Antibody variants against a Pasteurellaceae DUF4298 protein

A binder at this site has to cover exposed aromatic and aliphatic side chains while accommodating the acidic and basic groups that lie among them. The surface is mostly helical and belongs to a DUF4298 domain-containing protein from Pasteurellaceae. The binder is an antibody Fv with a heavy chain (HC) and a light chain (LC).

Target sequence: MLSKARLEQITKMEDILNETNDFLAEAEAFLEKWQAFLPKMETLERYYFDGDWREDYAAYEQGEIPPDLPCGVLGEDPVFNASVMQRELAVQWLKLISRILDNNK

Starting design: VH: QVELVQSGAEVKKPGESLKISCKGSGYNFTDSWVGWVRQAPGKGLEWMGIILPLYNIPRYSPSFQGQVTISADKSISTAYLQWSSLKASDTAMYYCARIRVFFGSLFPGYWGQGTLVTVSS VL: DIALTQPASVSGSPGQSITISCTGTSSDIVDLDHVSWYQQHPGKAPKLMIYEASKRASGVSNRFSGSKSGNTASLTISGLQAEDEADYYCSSSSFTLLTIVFGGGTKLTVL

Structure prediction before any mutation:
Amino acid sequence: MLSKARLEQITKMEDILNETNDFLAEAEAFLEKWQAFLPKMETLERYYFDGDWREDYAAYEQGEIPPDLPCGVLGEDPVFNASVMQRELAVQWLKLISRILDNNK
Amino acid sequence: QVELVQSGAEVKKPGESLKISCKGSGYNFTDSWVGWVRQAPGKGLEWMGIILPLYNIPRYSPSFQGQVTISADKSISTAYLQWSSLKASDTAMYYCARIRVFFGSLFPGYWGQGTLVTVSS
Amino acid sequence: DIALTQPASVSGSPGQSITISCTGTSSDIVDLDHVSWYQQHPGKAPKLMIYEASKRASGVSNRFSGSKSGNTASLTISGLQAEDEADYYCSSSSFTLLTIVFGGGTKLTVL
């Protein structure tokens, strides 16, 4: 029979393993969601950087958009901010990945 | 109207901590970038860094990376610039600015009145 | 290396036109289509005068105009007045690096 102290340690490690498995399942699911979302993000960015956004913004400033149409996308900042945030998150992911893979083992 | 009001002047000794504030009003603070600019006495403008309060993730000029902390509290429409240990060379005027974004352009559109920080023994 | 080069000083007489240059030295960050210009009087915060190289900020006199050619942006002040005596800064930015750069500043003296 192992000592009480060793049995308590085994219980603690089992709890950490269960938490680890739950965390990794959530991380995998989120990775799949992000991959599936990329085409929508690319569509939005294409509209803003390479598409009709500048023309639509000018129409908005001239009062040519119905006042009851939700057009927050025609604000100067929102699409740009979303694009920047995705890049900043990607950089943070790269740093995290580098730390995980660089374990000197 | 867009307004940025900064905290008052500070006189500090080397090694002390400091946190100065910039409160924005008259616009959507959460969705607008806030920048920080340093101007040493008799010198030009130096870019320090930027933050979008919505995501609260700062980006620093290389010269200031690790030297200061930029943060925001969107619930009170306030951005912060913070030092953990001041140096005499930190003596300067510090401006916050609302950064405008327009089709890949970033530029300070509206400026706070400035906060003078004096660090001397 | 990101740099915007401005002359240290320029001067002119009341009623004259003067031009302040802002030259990009070479960089992936410098984009002269996105140059802005700031006026700073002593003891005051900078004030936006020109953005996107040539667009005047709201409330700025039409005596101020901006232009660009090649890797040089220019601020022109026509009908020079005593209150135009100030420091002037150009600025440019990089979307991908989320950074802003200022020129070294130009002191305008009205004689």
């Amino acid at each position: 029979m192992l000592s009480k102290a060793r049995l308590e340690q085994i219980t603690k490690m089992e709890d950490i393993l269960n938490e680890t498995n739950d965390f990794l399942a959530e991380a995998e699911a989120f990775l799949e969601k992000w991959q599936a979302f990329l085409p929508k993000m690319e569509t939005l960015e294409r509209y803003y950087f390479d598409g009709d956004w500048r023309e639509d913004y000018a129409a908005y400033e001239q009062g040519e958009i119905p006042p009851d149409l939700p057009c927050g996308v025609l604000g100067e900042d929102p699409v740009f901010n979303a694009s920047v945030m995705q890049r900043e998150l990607a950089v943070q992911w790269l740093k995290l990945i580098s730390r995980i893979l660089d374990n000197n083992k | 109207q867009v307004e940025l009001v900064q905290s008052g002047a500070e006189v500090k000794k080397p090694g002390e901590s400091l946190k100065i504030s910039c409160k924005g009003s008259g616009y959507n603070f959460t969705d607008s970038w806030v920048g920080w600019v340093r101007q040493a006495p008799g010198k030009g403008l130096e870019w320090m860094g930027i933050i979008l309060p919505l995501y609260n993730i700062p980006r620093y000029s290389p010269s200031f990376q690790g030297q200061v902390t930029i943060s925001a509290d969107k619930s009170i429409s306030t951005a912060y610039l913070q030092w953990s240990s001041l140096k005499a060379s930190d003596t300067a005027m510090y401006y916050c600015a609302r950064i405008r974004v327009f089709f890949g352009s970033l530029f300070p559109g509206y400026w706070g009145q400035g906060t003078l920080v004096t660090v001397s023994s | 290396d990101i740099a915007l080069t401005q002359p240290a000083s320029v001067s002119g007489s009341p009623g004259q036109s003067i031009t302040i240059s802002c030259t990009g030295t070479s960089s992936d960050i410098v984009d002269l289509d996105h140059v802005s210009w700031y006026q700073q009087h002593p003891g005051k915060a900078p004030k936006l005068m020109i953005y996107e190289a040539s667009k005047r900020a709201s409330g700025v006199s039409n005596r101020f105009s901006g232009s660009k050619s090649g890797n040089t942006a220019s601020l022109t002040i026509s009908g020079l007045q005593a209150e135009d005596e100030a420091d002037y800064y150009c600025s440019s930015s990089s979307f991908t690096l989320l950074t802003i750069v200022f020129g070294g500043g130009t002191k305008l003296t009205v004689l």

All structures and binding effects here are predicted by a model, not measured in experiments. Binder residues carry HC or LC and are numbered sequentially along each chain; residues without a chain label belong to the target. Each trial is made from, and compared with, the reference, meaning the best design so far.

1. LC Leu98, in CDR-L3, rests against target Val84. What does LC L98K do? Result: Computed binding goes down, and the starting design remains the reference. The variant cannot be placed reliably on the target, so its contacts are unknown, though a charge may be unwelcome beside nonpolar Val84.

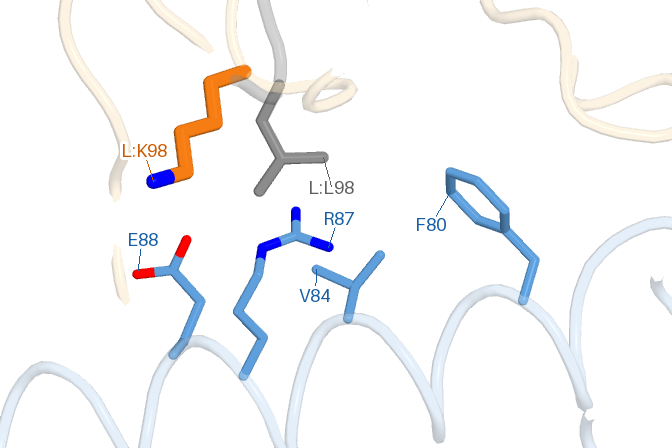
LC L98K overlaid on the reference pose, with the old side chain gray, the new one orange, and target Phe80, Val84, Arg87 and Glu88 blue. In every panel, a dashed line is a polar contact in that particular model; the text follows the consensus of the predictions, so the two can differ.

2. HC Arg59, in CDR-H2, forms a salt bridge with target Glu88. How does HC R59K fare? Result: The change is predicted to be tolerated but is not kept. Lysine only grazes Glu88, which suggests that this bridge contributes little.

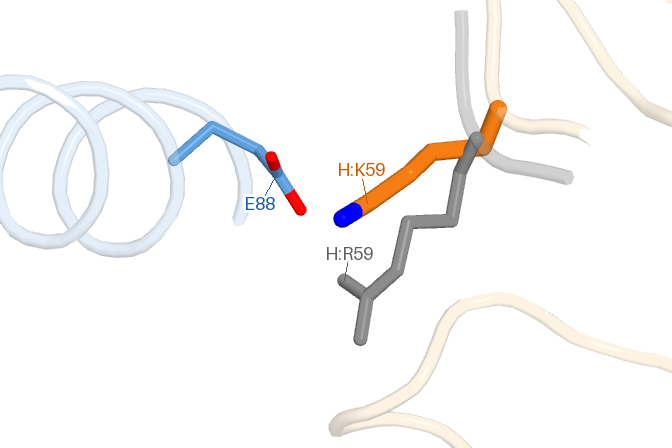
HC R59K beside target Glu88.

3. LC Phe95, in CDR-L3, touches target Phe49, Phe80 and Val84, and its backbone hydrogen-bonds to Arg87. What follows from LC F95I? Result: Predicted affinity is about the same, and the reference stands. Isoleucine retains only the Phe80 contact, so the others appear dispensable.

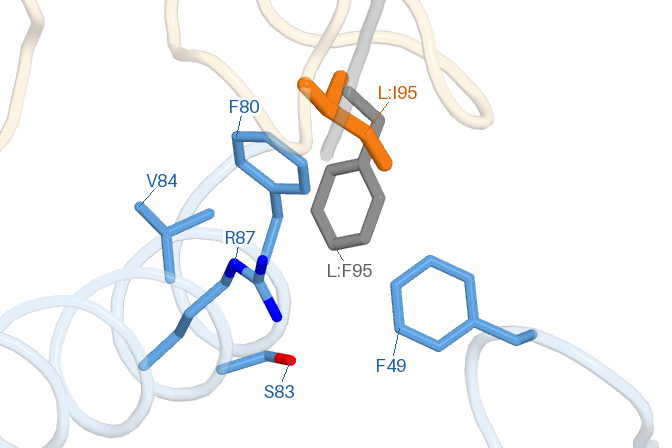
LC F95I with target Phe49, Phe80, Val84 and Arg87.

4. HC Val101, in CDR-H3, lies against target Asp77 and Phe80. Does the extra carbon of HC V101I matter? Result: Computed binding holds level, and valine stays. Isoleucine contacts Phe80 alone, while HC Ile57 loses touch with target Met85.

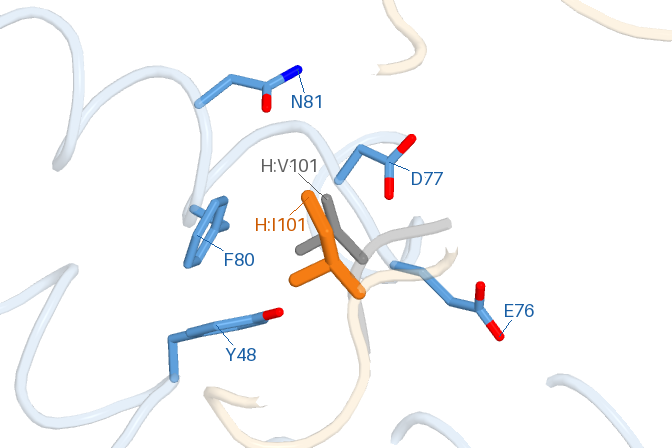
HC V101I among target Tyr48, Glu76, Asp77, Phe80 and Asn81.

5. What if LC F95M puts a flexible chain in place of the ring that meets target Phe49, Phe80 and Val84? Result: The calculation has no clear preference, so the reference is unchanged. Like isoleucine, methionine keeps just Phe80, again implying that the ring is unnecessary.

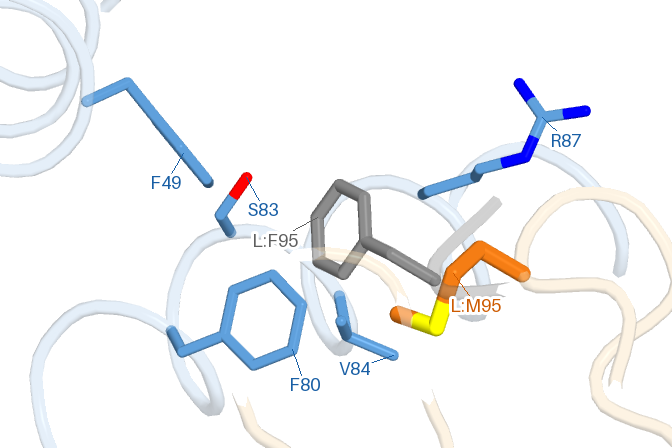
LC F95M with target Phe49, Phe80, Val84 and Arg87.

6. HC Phe103, in CDR-H3, leans on target Phe49 and Arg54 and makes a backbone hydrogen bond to Tyr48. What happens when HC F103G removes its side chain? Result: Predicted affinity increases greatly, and this variant becomes the reference. The glycine backbone bonds to both Tyr48 and Arg54, and HC Val101 gains a backbone bond to Tyr48, although HC Ile57 loses its Met85 contact. Glycine's small size and flexibility probably let the loop's main chain settle against these polar groups.

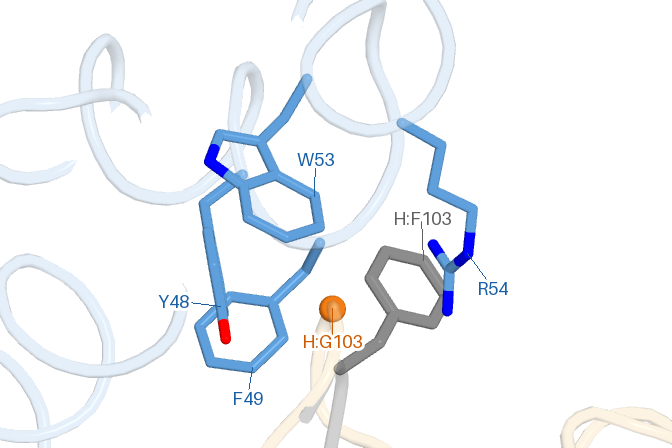
HC F103G with target Tyr48, Phe49, Trp53 and Arg54.

7. HC Phe102 now contacts target Trp53, Arg54, Tyr57 and Glu76, while LC Phe95 contacts Phe49 and Phe80. How does HC F102H + LC F95A compare? Result: The pair is favored by the calculation and is carried forward. Histidine stays against Trp53 and Tyr57, hydrogen-bonds to Glu76 and makes a backbone bond to Arg54; alanine still reaches Phe80. A polar ring plausibly suits this aromatic and acidic patch, but neither change can be credited alone.

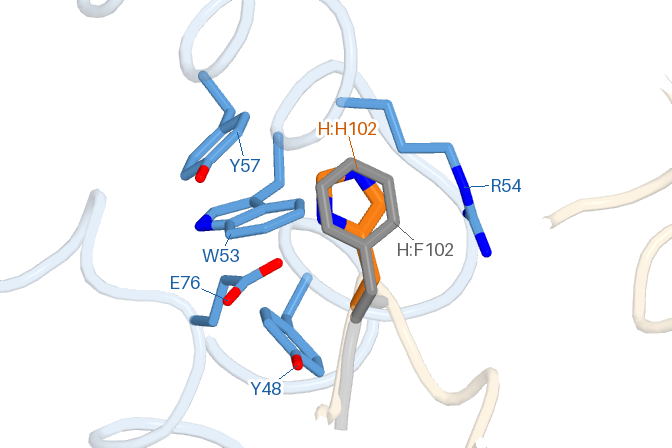
HC F102H with target Trp53, Arg54, Tyr57 and Glu76.

8. HC Pro58, in CDR-H2, has no consistent contact with the target. What is the effect of HC P58I? Result: Computed binding goes up, giving a new reference. The isoleucine makes no lasting contact either, but its neighbor HC Ile57 gains packing against Val84 and Met85. Replacing the rigid proline may let the loop position that neighbor better.

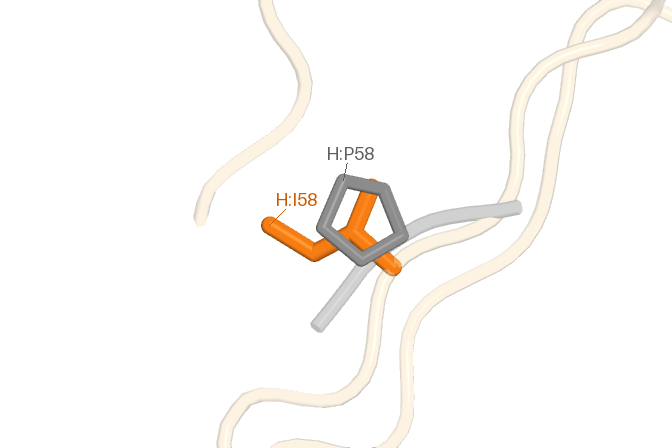
HC P58I, with no target residue near enough to be drawn.

9. LC Ala95 sits against target Phe80, and LC Thr96 brushes Arg87. What comes of LC A95S + LC T96I? Result: The variant is equivalent by the score and is set aside. Serine keeps the Phe80 contact and isoleucine remains at the fringe of Arg87, so both positions seem permissive.

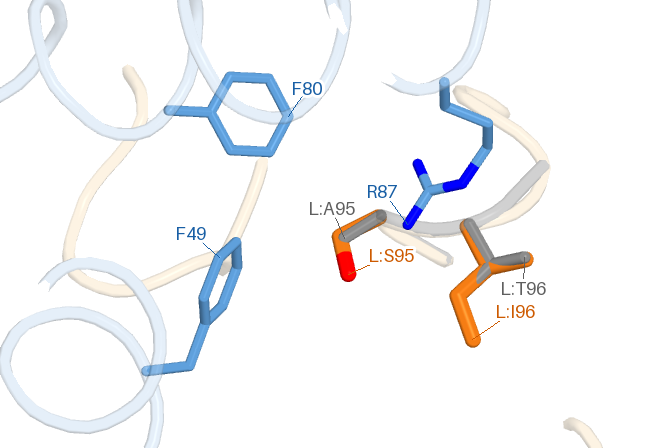
LC A95S + LC T96I with target Phe49, Phe80 and Arg87.

10. HC Ser32, in CDR-H1, lightly touches target Asp77, and HC Tyr55, in CDR-H2, covers Met85. How does HC S32D + HC Y55N perform? Result: Predicted affinity decreases, and neither change is kept. The new aspartate lies near the negative Asp77, while asparagine scarcely reaches Met85. Repulsion, lost packing or both could be responsible.

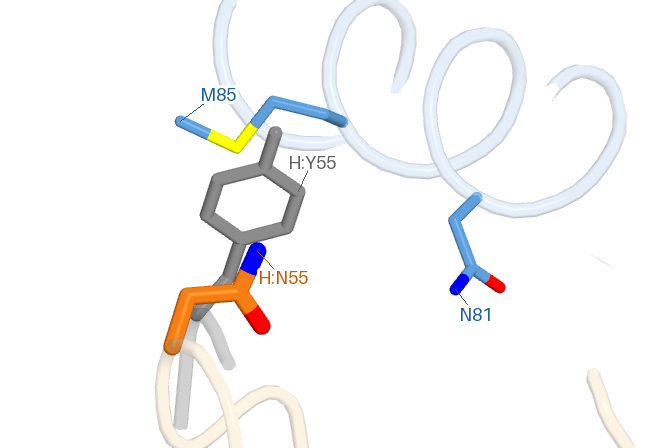
HC Y55N beside target Asn81 and Met85.

11. HC Tyr55 rests on target Met85, and LC Glu52, in CDR-L2, forms a salt bridge with Arg54. What does HC Y55G + LC E52D bring? Result: The pair is predicted to be tolerated, leaving the reference in place. Glycine has no stable contact, but HC Leu54 takes over at Met85, perhaps compensating. Aspartate keeps the bridge and, along with LC His34, packs against Arg54. HC Gly104 gains a backbone bond to Tyr48, and the positive LC Lys55 is no longer close to Arg54.

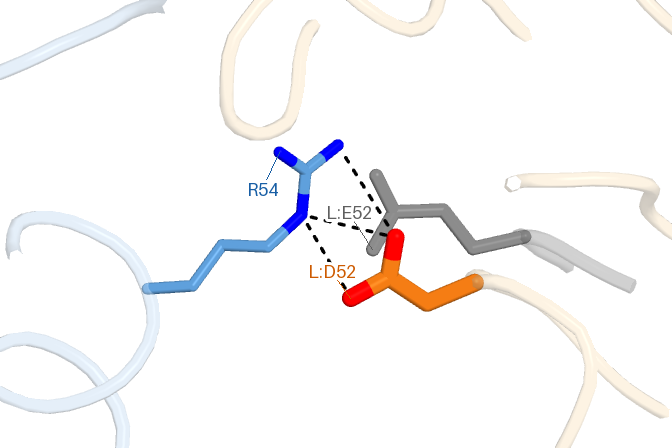
LC E52D beside target Arg54.

12. HC Leu52, in CDR-H2, lies against target Asn81. What happens with HC L52E? Result: The change is disfavored by the calculation, so leucine stays. Glutamate finds no regular partner, HC Asp31 loses its backbone bond to Asn81, and HC Ile57 leaves Met85. A charge here probably unsettles the surrounding packing.

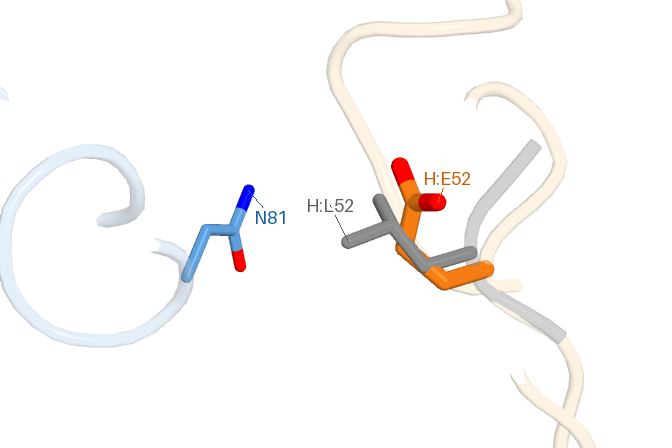
HC L52E beside target Asn81.

13. HC Asp31, in CDR-H1, makes a backbone hydrogen bond to target Asn81. Does lengthening it through HC D31E make a difference? Result: Predicted affinity hardly moves, and aspartate is retained. The bond persists, presumably because it does not depend on side-chain length.

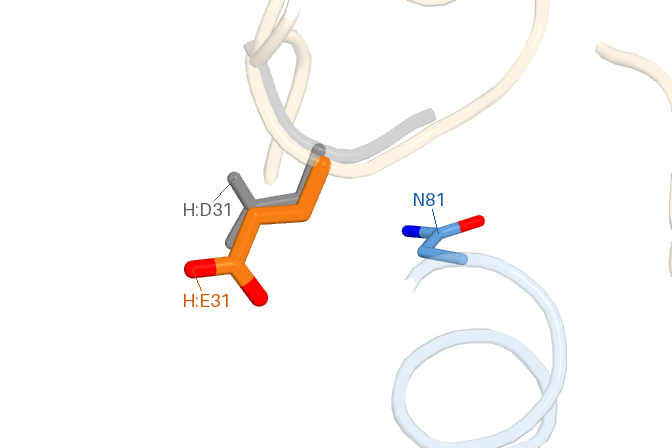
HC D31E beside target Asn81.

14. HC Ile57, in CDR-H2, spans target Val84, Met85 and Glu88. How does HC I57K fare? Result: It is inferior by the score and is dropped. Lysine forms a salt bridge with Glu88 while HC Arg59 loses its own, and HC Tyr55 gains contact with Asn81. One bridge thus replaces another, and the loss of isoleucine's packing is the likely cost.

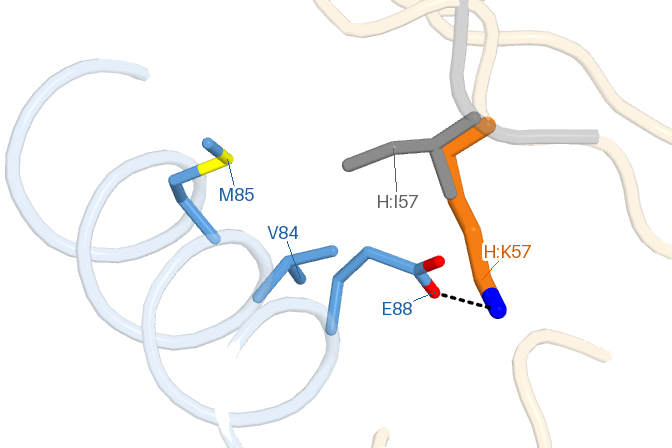
HC I57K with target Val84, Met85 and Glu88.

15. HC Arg98, in CDR-H3, just reaches target Asp77, and LC Thr96 skims Arg87. What follows from HC R98H + LC T96Q? Result: Computed binding is essentially unchanged, and the reference stands. Histidine makes no persistent contact and glutamine stays marginal to Arg87, consistent with peripheral roles.

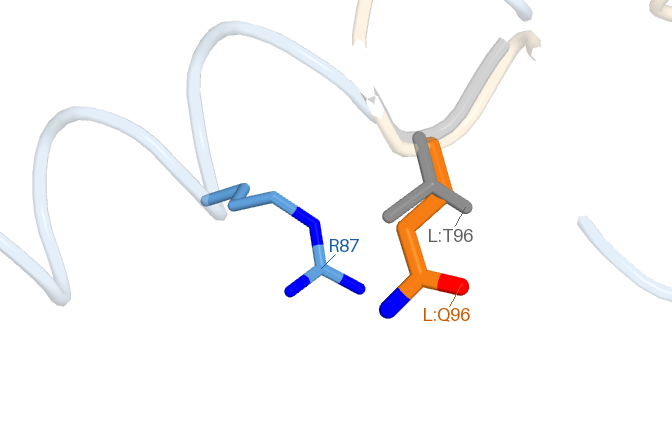
LC T96Q beside target Arg87.

16. HC Ile57 contacts target Val84, Met85 and Glu88, while LC His34, in CDR-L1, grazes Arg54. What is the effect of HC I57E + LC H34Y? Result: The pair is predicted to be damaging and is not adopted. Glutamate keeps only the Val84 packing and brings its negative charge near Glu88. The new tyrosine lies against Arg54, and HC Tyr55 picks up Asn81. Given the lysine result, losing HC Ile57 is the likelier cause, though this trial does not separate the two changes.

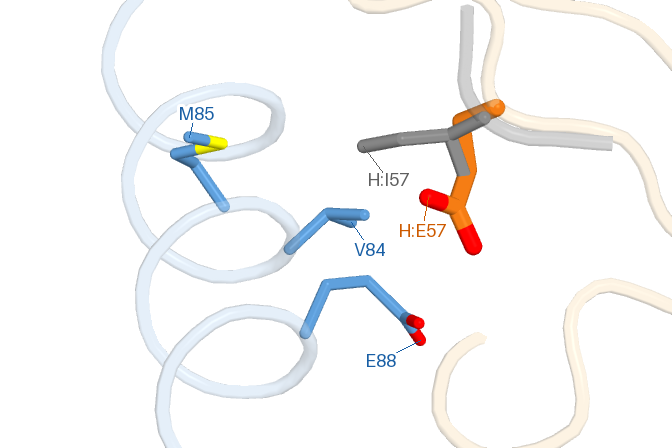
HC I57E with target Val84, Met85 and Glu88.

The best design overall comes from trial 8 and carries HC P58I + HC F102H + HC F103G + LC F95A. It is far superior to the start by the score, and its interface is predicted with moderate confidence.

Final design: VH: QVELVQSGAEVKKPGESLKISCKGSGYNFTDSWVGWVRQAPGKGLEWMGIILPLYNIIRYSPSFQGQVTISADKSISTAYLQWSSLKASDTAMYYCARIRVHGGSLFPGYWGQGTLVTVSS VL: DIALTQPASVSGSPGQSITISCTGTSSDIVDLDHVSWYQQHPGKAPKLMIYEASKRASGVSNRFSGSKSGNTASLTISGLQAEDEADYYCSSSSATLLTIVFGGGTKLTVL

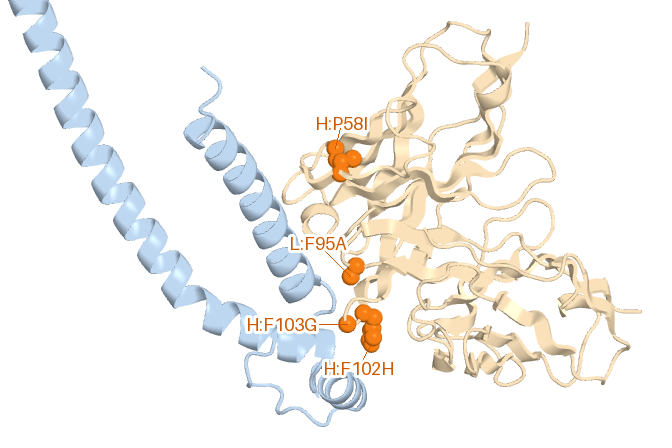
The final complex, with the target pale blue, the binder pale orange and the side chains that differ from the start as orange spheres.

Against this target, the predictions most clearly favor glycine over phenylalanine at HC 103, where the backbone bonds to target Tyr48 and Arg54. Histidine at HC 102 meets Trp53, Tyr57 and Glu76 and is favored together with alanine at LC 95, a position that accepts varied side chains. Nearby, HC Arg100 pairs with Glu76 and LC Glu52 with Arg54.

Along the target helix from Phe80 to Glu88, the predictions favor nonpolar packing by HC Leu52, HC Ile57 and LC Leu98, apparently helped by isoleucine in place of proline at HC 58. HC Trp33, HC Val101 and HC Leu106 also cover Phe80 in the model. The changes to avoid are charged replacements at HC 52, HC 57 and LC 98, even where a salt bridge can form, and possibly acidic side chains beside target Asp77 or Glu88.